# Fitting a nanobody to a Syntrophales amidase

One glutamate stands out at this site on N-acetylmuramoyl-L-alanine amidase from Syntrophales. It sits on a strand of the target, where the starting nanobody meets it with both a charged lysine and an aromatic phenylalanine.

Target sequence: MFPSWQKCTVVFFWVLTLCFAGTAGYAQTARHVVVIDAAHGGDDAGVLGVDGAAEKDVTLAVALALQKELSTGGGLEVLLTRNTDRTLSLEERKKFIQKASPALVLSLHANAGFGKIATGFELYYPGFAKARAANKAAPAAGTPDNRHLNDTVKLARLVQKNLDSLFPRQGRGLREAGIPLAEGLAAPVLVMEMGFLTNADGKKKLTSGKTQAEIAAALAKSIRGFF

Starting nanobody: QVQLQESGGGLVQAGGSLRLSCAASGSIDDISQMGWYRQAPGKQREFVAISNDVGTDYAGSVKGRFTISRDNAKNTVYLQMNSLEPEDTAVYYCNVKYEFQPYWGQGTQVTVSA

Predicted starting complex, target first:
């Protein structure tokens, strides 16, 4: 599996190409496309938490902040499934991602949780449960591509490390789940539940512009370290 | 796949009561949130009530009049609507979040006459 091409600005691309041709003699320039999926949107609020805080607004805010963080470096083209508050279907998201041919996809979510006291972030990868189902029956259409599982775990470990530094003892682990967004995609997909909107402290943090920027910076560091 | 079947809508006079139900079916053992939204003519769909593992929450306009409850064994959520007002007239939609995706029912009409 080849990594997806990433396109830089015309000016940055020309400068990078000149450096390779003049000094290093590299065979080719590698570019990576990263898709950030801001979950829900429009008339789909997602989880509604304390004081009506909506998942769709948190995922969009962090996605925009993450795109901004990644725009200051080179070698990455960062695309968002949405950059406004609008309704998107699963199929529209999948078509967007397939057209982008990304090296990785990070899907941002926020959770509703146990006992109002549930806190912390969770990471999800597609895989083992779907593979077991396929082994017991005829293969299902849209089974996740197992070739990408190692890349998803690599990204997840970087995210865990950088978020553990930001939020000590708040990591709730890396978990396997059914992830319809990943079905039929030729790209690694990681789902992140950034925290619990049903917890008062979690809601305060996730709706804070300062905390959103800190999460975005940690995610940007993780994505850069992946490549 | 999640399939949602709402029932219980109808016509009722102001001050009256209705009880809505929504059954979720399919291979679903882990639904973390079920809820109700409504859409009045010419308006966007708006939040009414949710039930999740933490508890319940309500829109301010229905708090104290509406009660959401859930039968986890049947993956069914109920909305008891008391002291109905004409402003409660809308199509009521069941919503669940499953495997990181929203699922919606087709809606049930509630009409409250003055």
């Amino acid at each position: 599996m080849f990594p997806s091409w990433q396109k830089c600005t015309v000016v940055f691309f020309w400068v990078l190409t000149l450096c390779f041709a003049g000094t290093a003699g590299y065979a080719q320039t590698a570019r990576h496309v990263v898709v950030i999926d801001a979950a829900h949107g429009g008339d789909d609020a997602g989880v509604l938490g304390v004081d009506g805080a909506a998942e769709k607004d948190v995922t969009l805010a962090v996605a925009l902040a993450l795109q901004k963080e990644l725009s200051t470096g080179g070698g990455l083209e960062v695309l968002l499934t949405r950059n406004t508050d609008r309704t998107l279907s699963l199929e529209e998201r999948k078509k967007f991602i397939q057209k982008a041919s990304p090296a990785l996809v990070l899907s941002l979510h926020a959770n509703a949780g146990f006992g109002k006291i549930a806190t912390g972030f969770e990471l999800y990868y597609p895989g083992f449960a779907k593979a077991r189902a396929a082994n017991k029956a005829a293969p299902a259409a849209g089974t996740p591509d197992n070739r990408h599982l190692n890349d998803t775990v690599k990204l997840a470990r970087l995210v865990q490390k950088n978020l553990d530094s930001l939020f000590p003892r708040q990591g709730r682990g890396l978990r396997e789940a059914g992830i319809p967004l990943a079905e039929g995609l030729a790209a690694p997909v990681l789902v992140m539940e950034m925290g619990f909107l049903t917890n008062a402290d979690g809601k305060k943090k996730l709706t804070s512009g300062k905390t959103q920027a800190e999460i975005a910076a940690a995610l940007a560091k993780s994505i850069r370290g992946f490549f | 796949q999640v399939q949602l079947q709402e029932s219980g809508g109808g016509l009722v006079q102001a001050g009256g009561s209705l009880r809505l139900s929504c059954a979720a079916s399919g291979s679903i053992d882990d639904i973390s949130q079920m809820g109700w939204y409504r859409q009045a003519p010419g308006k966007q769909r708006e939040f009414v009530a949710i039930s999740n593992d933490v508890g319940t929450d309500y829109a301010g306009s229905v708090k104290g009049r509406f009660t959401i409850s859930r039968d986890n064994a049947k993956n069914t959520v109920y909305l008891q609507m008391n002291s109905l007002e004409p402003e409660d007239t809308a199509v009521y939609y069941c919503n669940v979040k499953y495997e990181f995706q929203p699922y919606w029912g087709q809606g049930t009409q509630v009409t409250v006459s003055a």

The structures and binding effects described here are all computed predictions, with no measurements behind them. Residues are numbered sequentially along each chain, without an antibody numbering scheme.

That glutamate is the target's E193, and its partners are K97 and F100 in the binder's CDR3 loop. The binder's CDR2 lies against the target's L48 and the loop around F114. Each variant is made from the best design so far and compared with it.

## Q101L

Is binding to the target diminished in the Q101L variant?

Prediction: Yes, it is diminished. In CDR3, Q101 rests against the target's L90 and P180. Leucine might seem a natural partner for these nonpolar residues, yet the variant has no reliable placement on the target. Glutamine's unbranched shape or polar tip may matter here, so it stays.

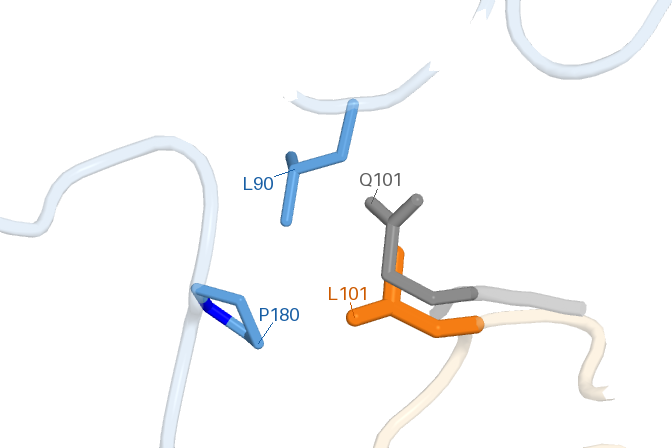
Q101L overlaid on the earlier pose near the target's L90 and P180, with the old side chain gray, the new one orange and target residues blue. In every panel, a dashed line is a polar contact in that particular model; some don't hold up in repeat predictions, and the text doesn't count them.

## N52S

Is the N52S variant a stronger binder than the best design so far?

Prediction: No, it is weaker. N52, in CDR2, only grazes the target's A112 and T198, but with the shorter serine the model cannot settle on a pose. Such light contacts do not explain the loss. Asparagine is retained.

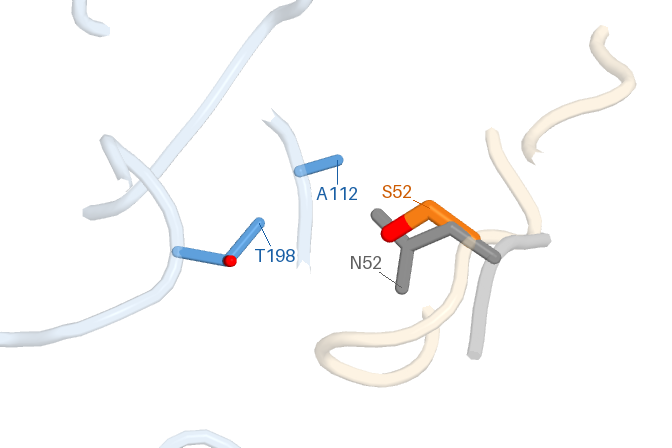
N52S overlaid on the earlier pose, beside the target's A112 and T198.

## N52H and Q101P

Does the variant with N52H and Q101P enhance binding to the target?

Prediction: No, it reduces binding. Histidine puts a ring where the binder's N52 brushes A112 and T198, while proline constrains the CDR3 backbone where Q101 meets L90 and P180. The resulting pose is uncertain, and either replacement could be responsible. Neither is kept.

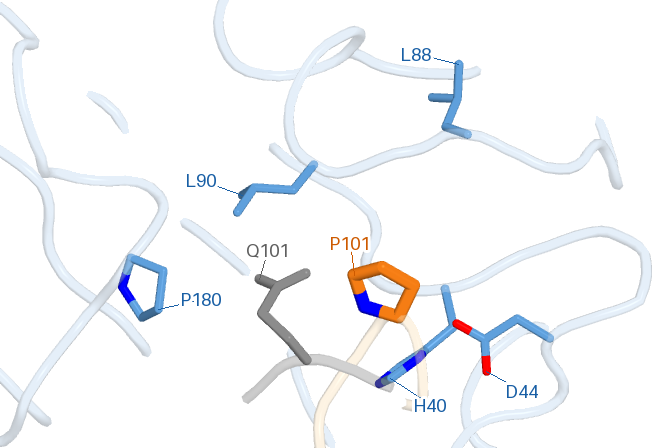
Q101P overlaid on the earlier pose, with the target's H40, D44, L88, L90 and P180.

## D53S

Is binding diminished in the D53S variant?

Prediction: Yes, binding falls. D53, in CDR2, makes only glancing contact with the target's G113, F114 and G115. Serine removes its negative charge and leaves no dependable pose, for reasons the contacts do not reveal. The starting design remains the best so far.

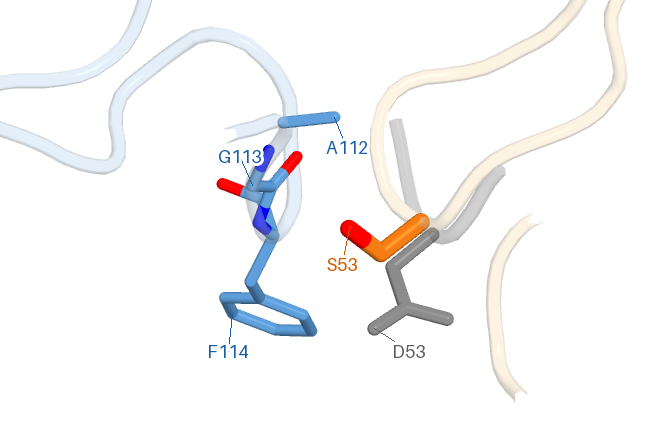
D53S overlaid on the earlier pose, next to the target's A112, G113 and F114.

## P102S

Is the P102S variant a stronger binder than the best design so far?

Prediction: Yes, it is stronger. P102, in CDR3, leans on the target's D44, but proline has no hydrogen to donate to an aspartate. Serine does, and it forms a hydrogen bond with D44. Giving this acidic loop residue a polar partner probably accounts for the gain. P102S is carried forward.

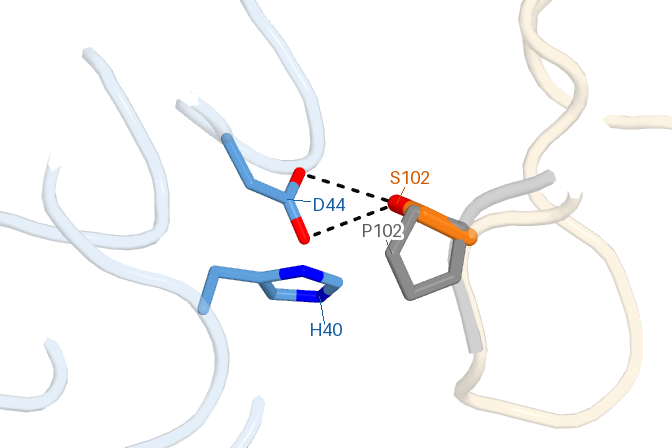
P102S beside the target's H40 and D44.

## S32R, D53K and F100R

Does the variant with S32R, D53K and F100R enhance binding?

Prediction: No, it greatly reduces binding. Beforehand, the binder's S32 in CDR1 has no consistent contact, and D53 lies against the target's G113 and F114. F100 nestles among H109, Y124, A177, I179, V191 and E193.

With long, positive side chains at all three positions, no convincing pose emerges. Putting arginine into F100's largely nonpolar pocket is a plausible cost, even with E193 nearby, but the effects cannot be separated. All three replacements are dropped.

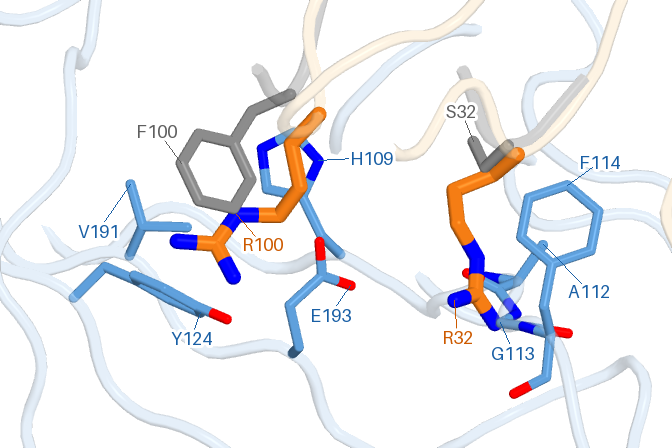
F100R and S32R overlaid on the earlier pose, with target residues including H109, F114, Y124, V191 and E193.

## E99R

Is binding diminished in the E99R variant?

Prediction: No, it is essentially undiminished. E99, in CDR3, sits against the target's G178, whereas arginine skims A177, G178 and P180. That a charge reversal matters so little suggests this design does not depend on the charge here. E99 stays.

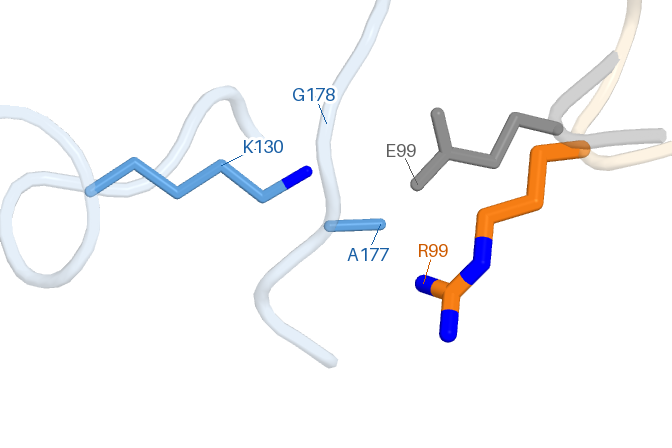
E99R near the target's K130, A177 and G178.

## D57M

Is the D57M variant a stronger binder than the best design so far?

Prediction: Yes, it is stronger. D57, in CDR2, has no lasting contact with the target. Methionine reaches the target's L48 and G52, where its long, flexible, nonpolar side chain suits a leucine and the exposed surface of a glycine. This added packing is the likely benefit, and D57M is kept.

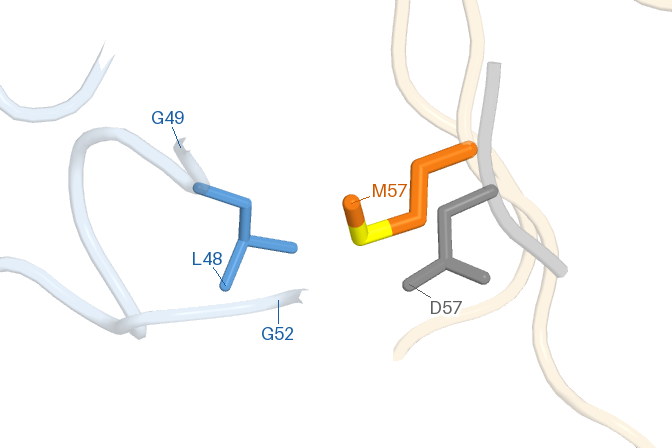
D57M with the target's L48, G49 and G52.

## V54G and T56V

Does the variant with V54G and T56V enhance binding?

Prediction: Yes, it enhances binding greatly. In CDR2, V54 presses against the target's K116 and T198, while glycine only brushes these and G115. Position 56 makes no consistent contact as either threonine or valine.

Their neighbors in the binder change too. N52 now packs against the target's A112, and D53 gives up packing on F114 but gains a hydrogen bond between its backbone and that of G115. Less bulk at position 54 may let the two loops fit more closely, although neither replacement is tested alone. Both are carried forward.

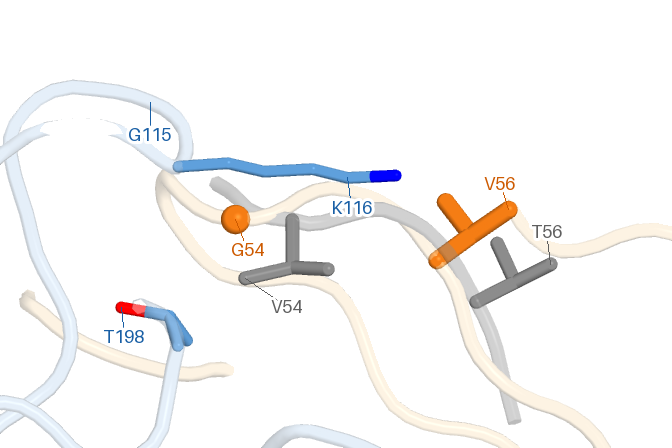
V54G and T56V, with the target's G115, K116 and T198.

## I50F

Is binding diminished in the I50F variant?

Prediction: Yes, it is diminished. At this CDR2 position, isoleucine and phenylalanine both contact the target's L48. The variant even adds framework contacts: Y37 hydrogen-bonds to the backbone of the target's A45, and W104 meets D43. The contacts therefore do not explain the loss, though the larger ring may fit awkwardly. I50F is discarded.

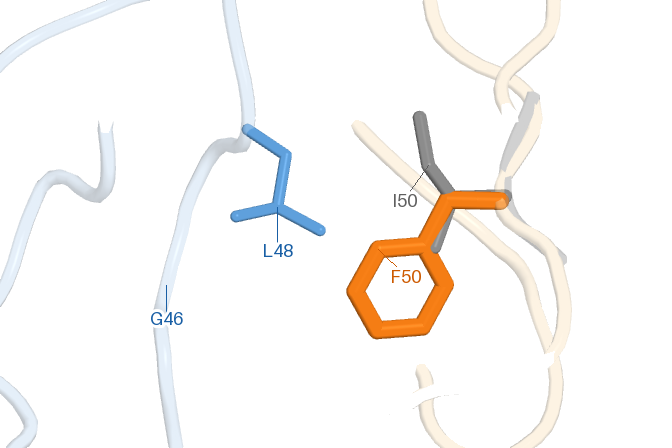
I50F beside the target's G46 and L48.

## D53A, G54R and E99I

Is the variant with D53A, G54R and E99I a stronger binder than the best design so far?

Prediction: No, it is far weaker. By now the binder's D53 touches the target's G113 and hydrogen-bonds to the backbone at F114 and G115, with G54 lying lightly alongside. E99 forms a salt bridge with the target's K130 and contacts G178 and P180.

Alanine cannot make side-chain hydrogen bonds, arginine may crowd the loop, and isoleucine cannot form a salt bridge. The variant has no trustworthy pose to distinguish these possibilities, and none of the replacements is kept.

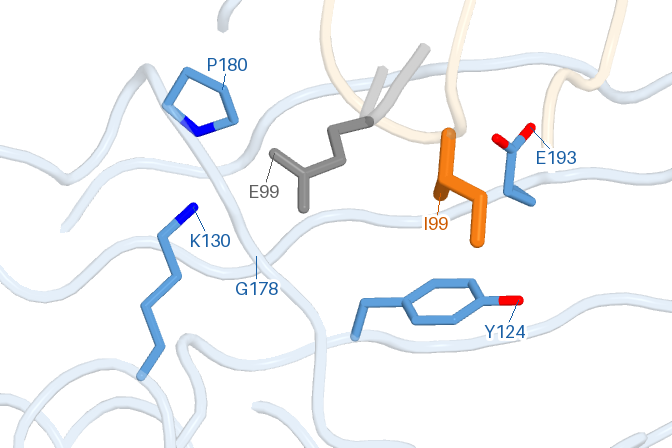
E99I overlaid on the earlier pose, with the target's Y124, K130, G178, P180 and E193.

## I50S, D53G and Y103M

Does the variant with I50S, D53G and Y103M enhance binding?

Prediction: Yes, it enhances binding. Serine 50 only grazes the target's L48, where isoleucine packs against it. Glycine 53 trades aspartate's hydrogen bonds at F114 and G115 for a backbone-to-backbone bond with G113. In CDR3, methionine 103 loses tyrosine's faint contact with P180.

Meanwhile, CDR1 engages. S32 hydrogen-bonds to the backbone of the target's A112 and packs against F114, and Q33 meets V47, although K97 stops packing on H40 and V47. Smaller CDR2 side chains may allow this reseating, but the credit belongs to the group. All three are carried forward.

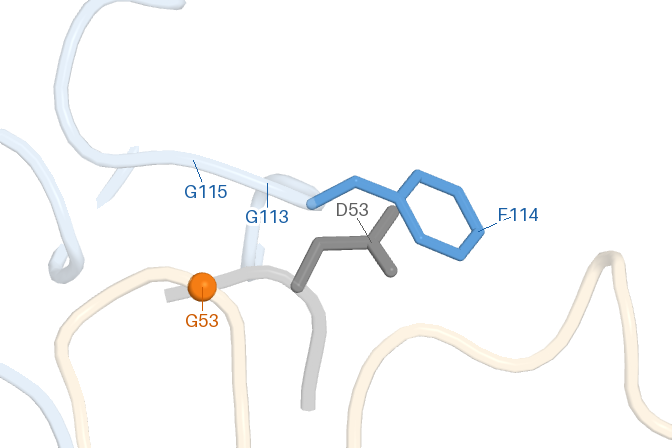
D53G alongside the target's G113, F114 and G115.

## S50D and F100L

Is binding diminished in the variant with S50D and F100L?

Prediction: Yes, greatly diminished. Aspartate brings a charge to where the binder's S50 skims the nonpolar L48. Leucine replaces the broad F100 ring that sits among the target's H109, Y124, V191 and their neighbors. No pose is reliable, and either a misplaced charge or a poorly filled pocket could be the cause. Both replacements are dropped.

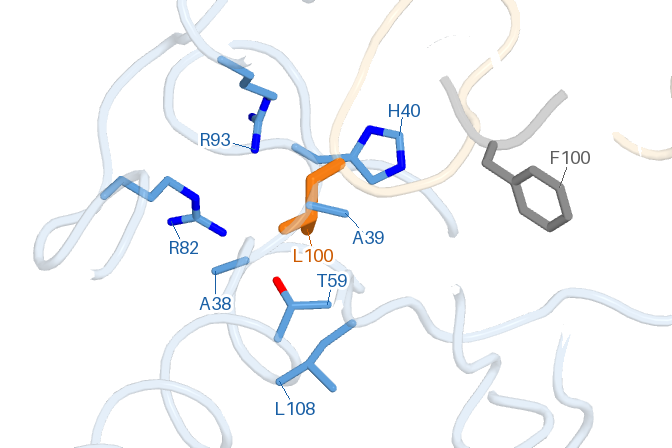
F100L overlaid on the earlier pose, with target residues including A38, A39, H40 and L108.

## D30A and G54S

Is the variant with D30A and G54S a stronger binder than the best design so far?

Prediction: No, it is roughly equivalent. In CDR1, alanine 30 packs against the target's F114, which aspartate hardly reaches. Serine 54 likewise firms up glycine's light contact with T198. The extra packing brings no clear net benefit, so the pair is not kept.

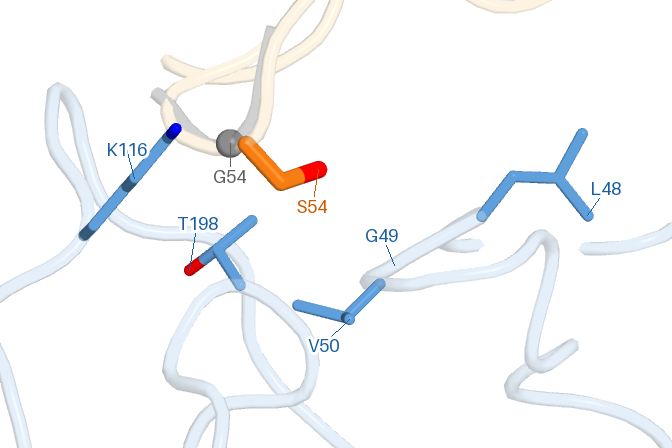
G54S with the target's L48, G49, V50, K116 and T198.

## The best design

The best design overall carries I50S, D53G, V54G, T56V, D57M, P102S and Y103M. It is predicted to bind far better than the starting nanobody, and its interface is modelled with confidence.

Final sequence: QVQLQESGGGLVQAGGSLRLSCAASGSIDDISQMGWYRQAPGKQREFVASSNGGGVMYAGSVKGRFTISRDNAKNTVYLQMNSLEPEDTAVYYCNVKYEFQSMWGQGTQVTVSA

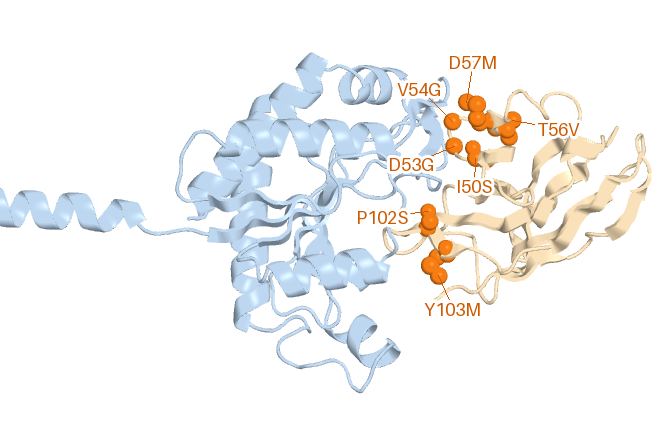
The final complex, with the target pale blue, the binder pale orange and side chains that differ from the start as orange spheres.

## What this target wants

The predictions favor a CDR3 that matches each patch of the site. The binder's K97 supplies positive charge for the target's E55 and E193, and the aromatic F100 fills the pocket around H109, Y124 and V191. Both are present from the start, and neither is tested alone. Glutamine is preferred to leucine at 101, against L90 and P180, and a small hydrogen-bond donor at 102 suits H40 and D44.

In CDR2, the favored design keeps N52, which bonds to the backbone of the target's L48, and has a long nonpolar side chain at 57. Small residues at 50, 53 and 54 do well in combination, though smallness alone is not enough, as D53S shows. The binder's S32, Q33 and Y37 add hydrogen bonds to the target's backbone, while framework R45 pairs with D43 and F47 covers L48.

The predictions argue against phenylalanine at 50 and, more tentatively because these replacements come in groups, against long positive side chains at 32, 53 and 54, an acid at 50, or giving up the ring at 100.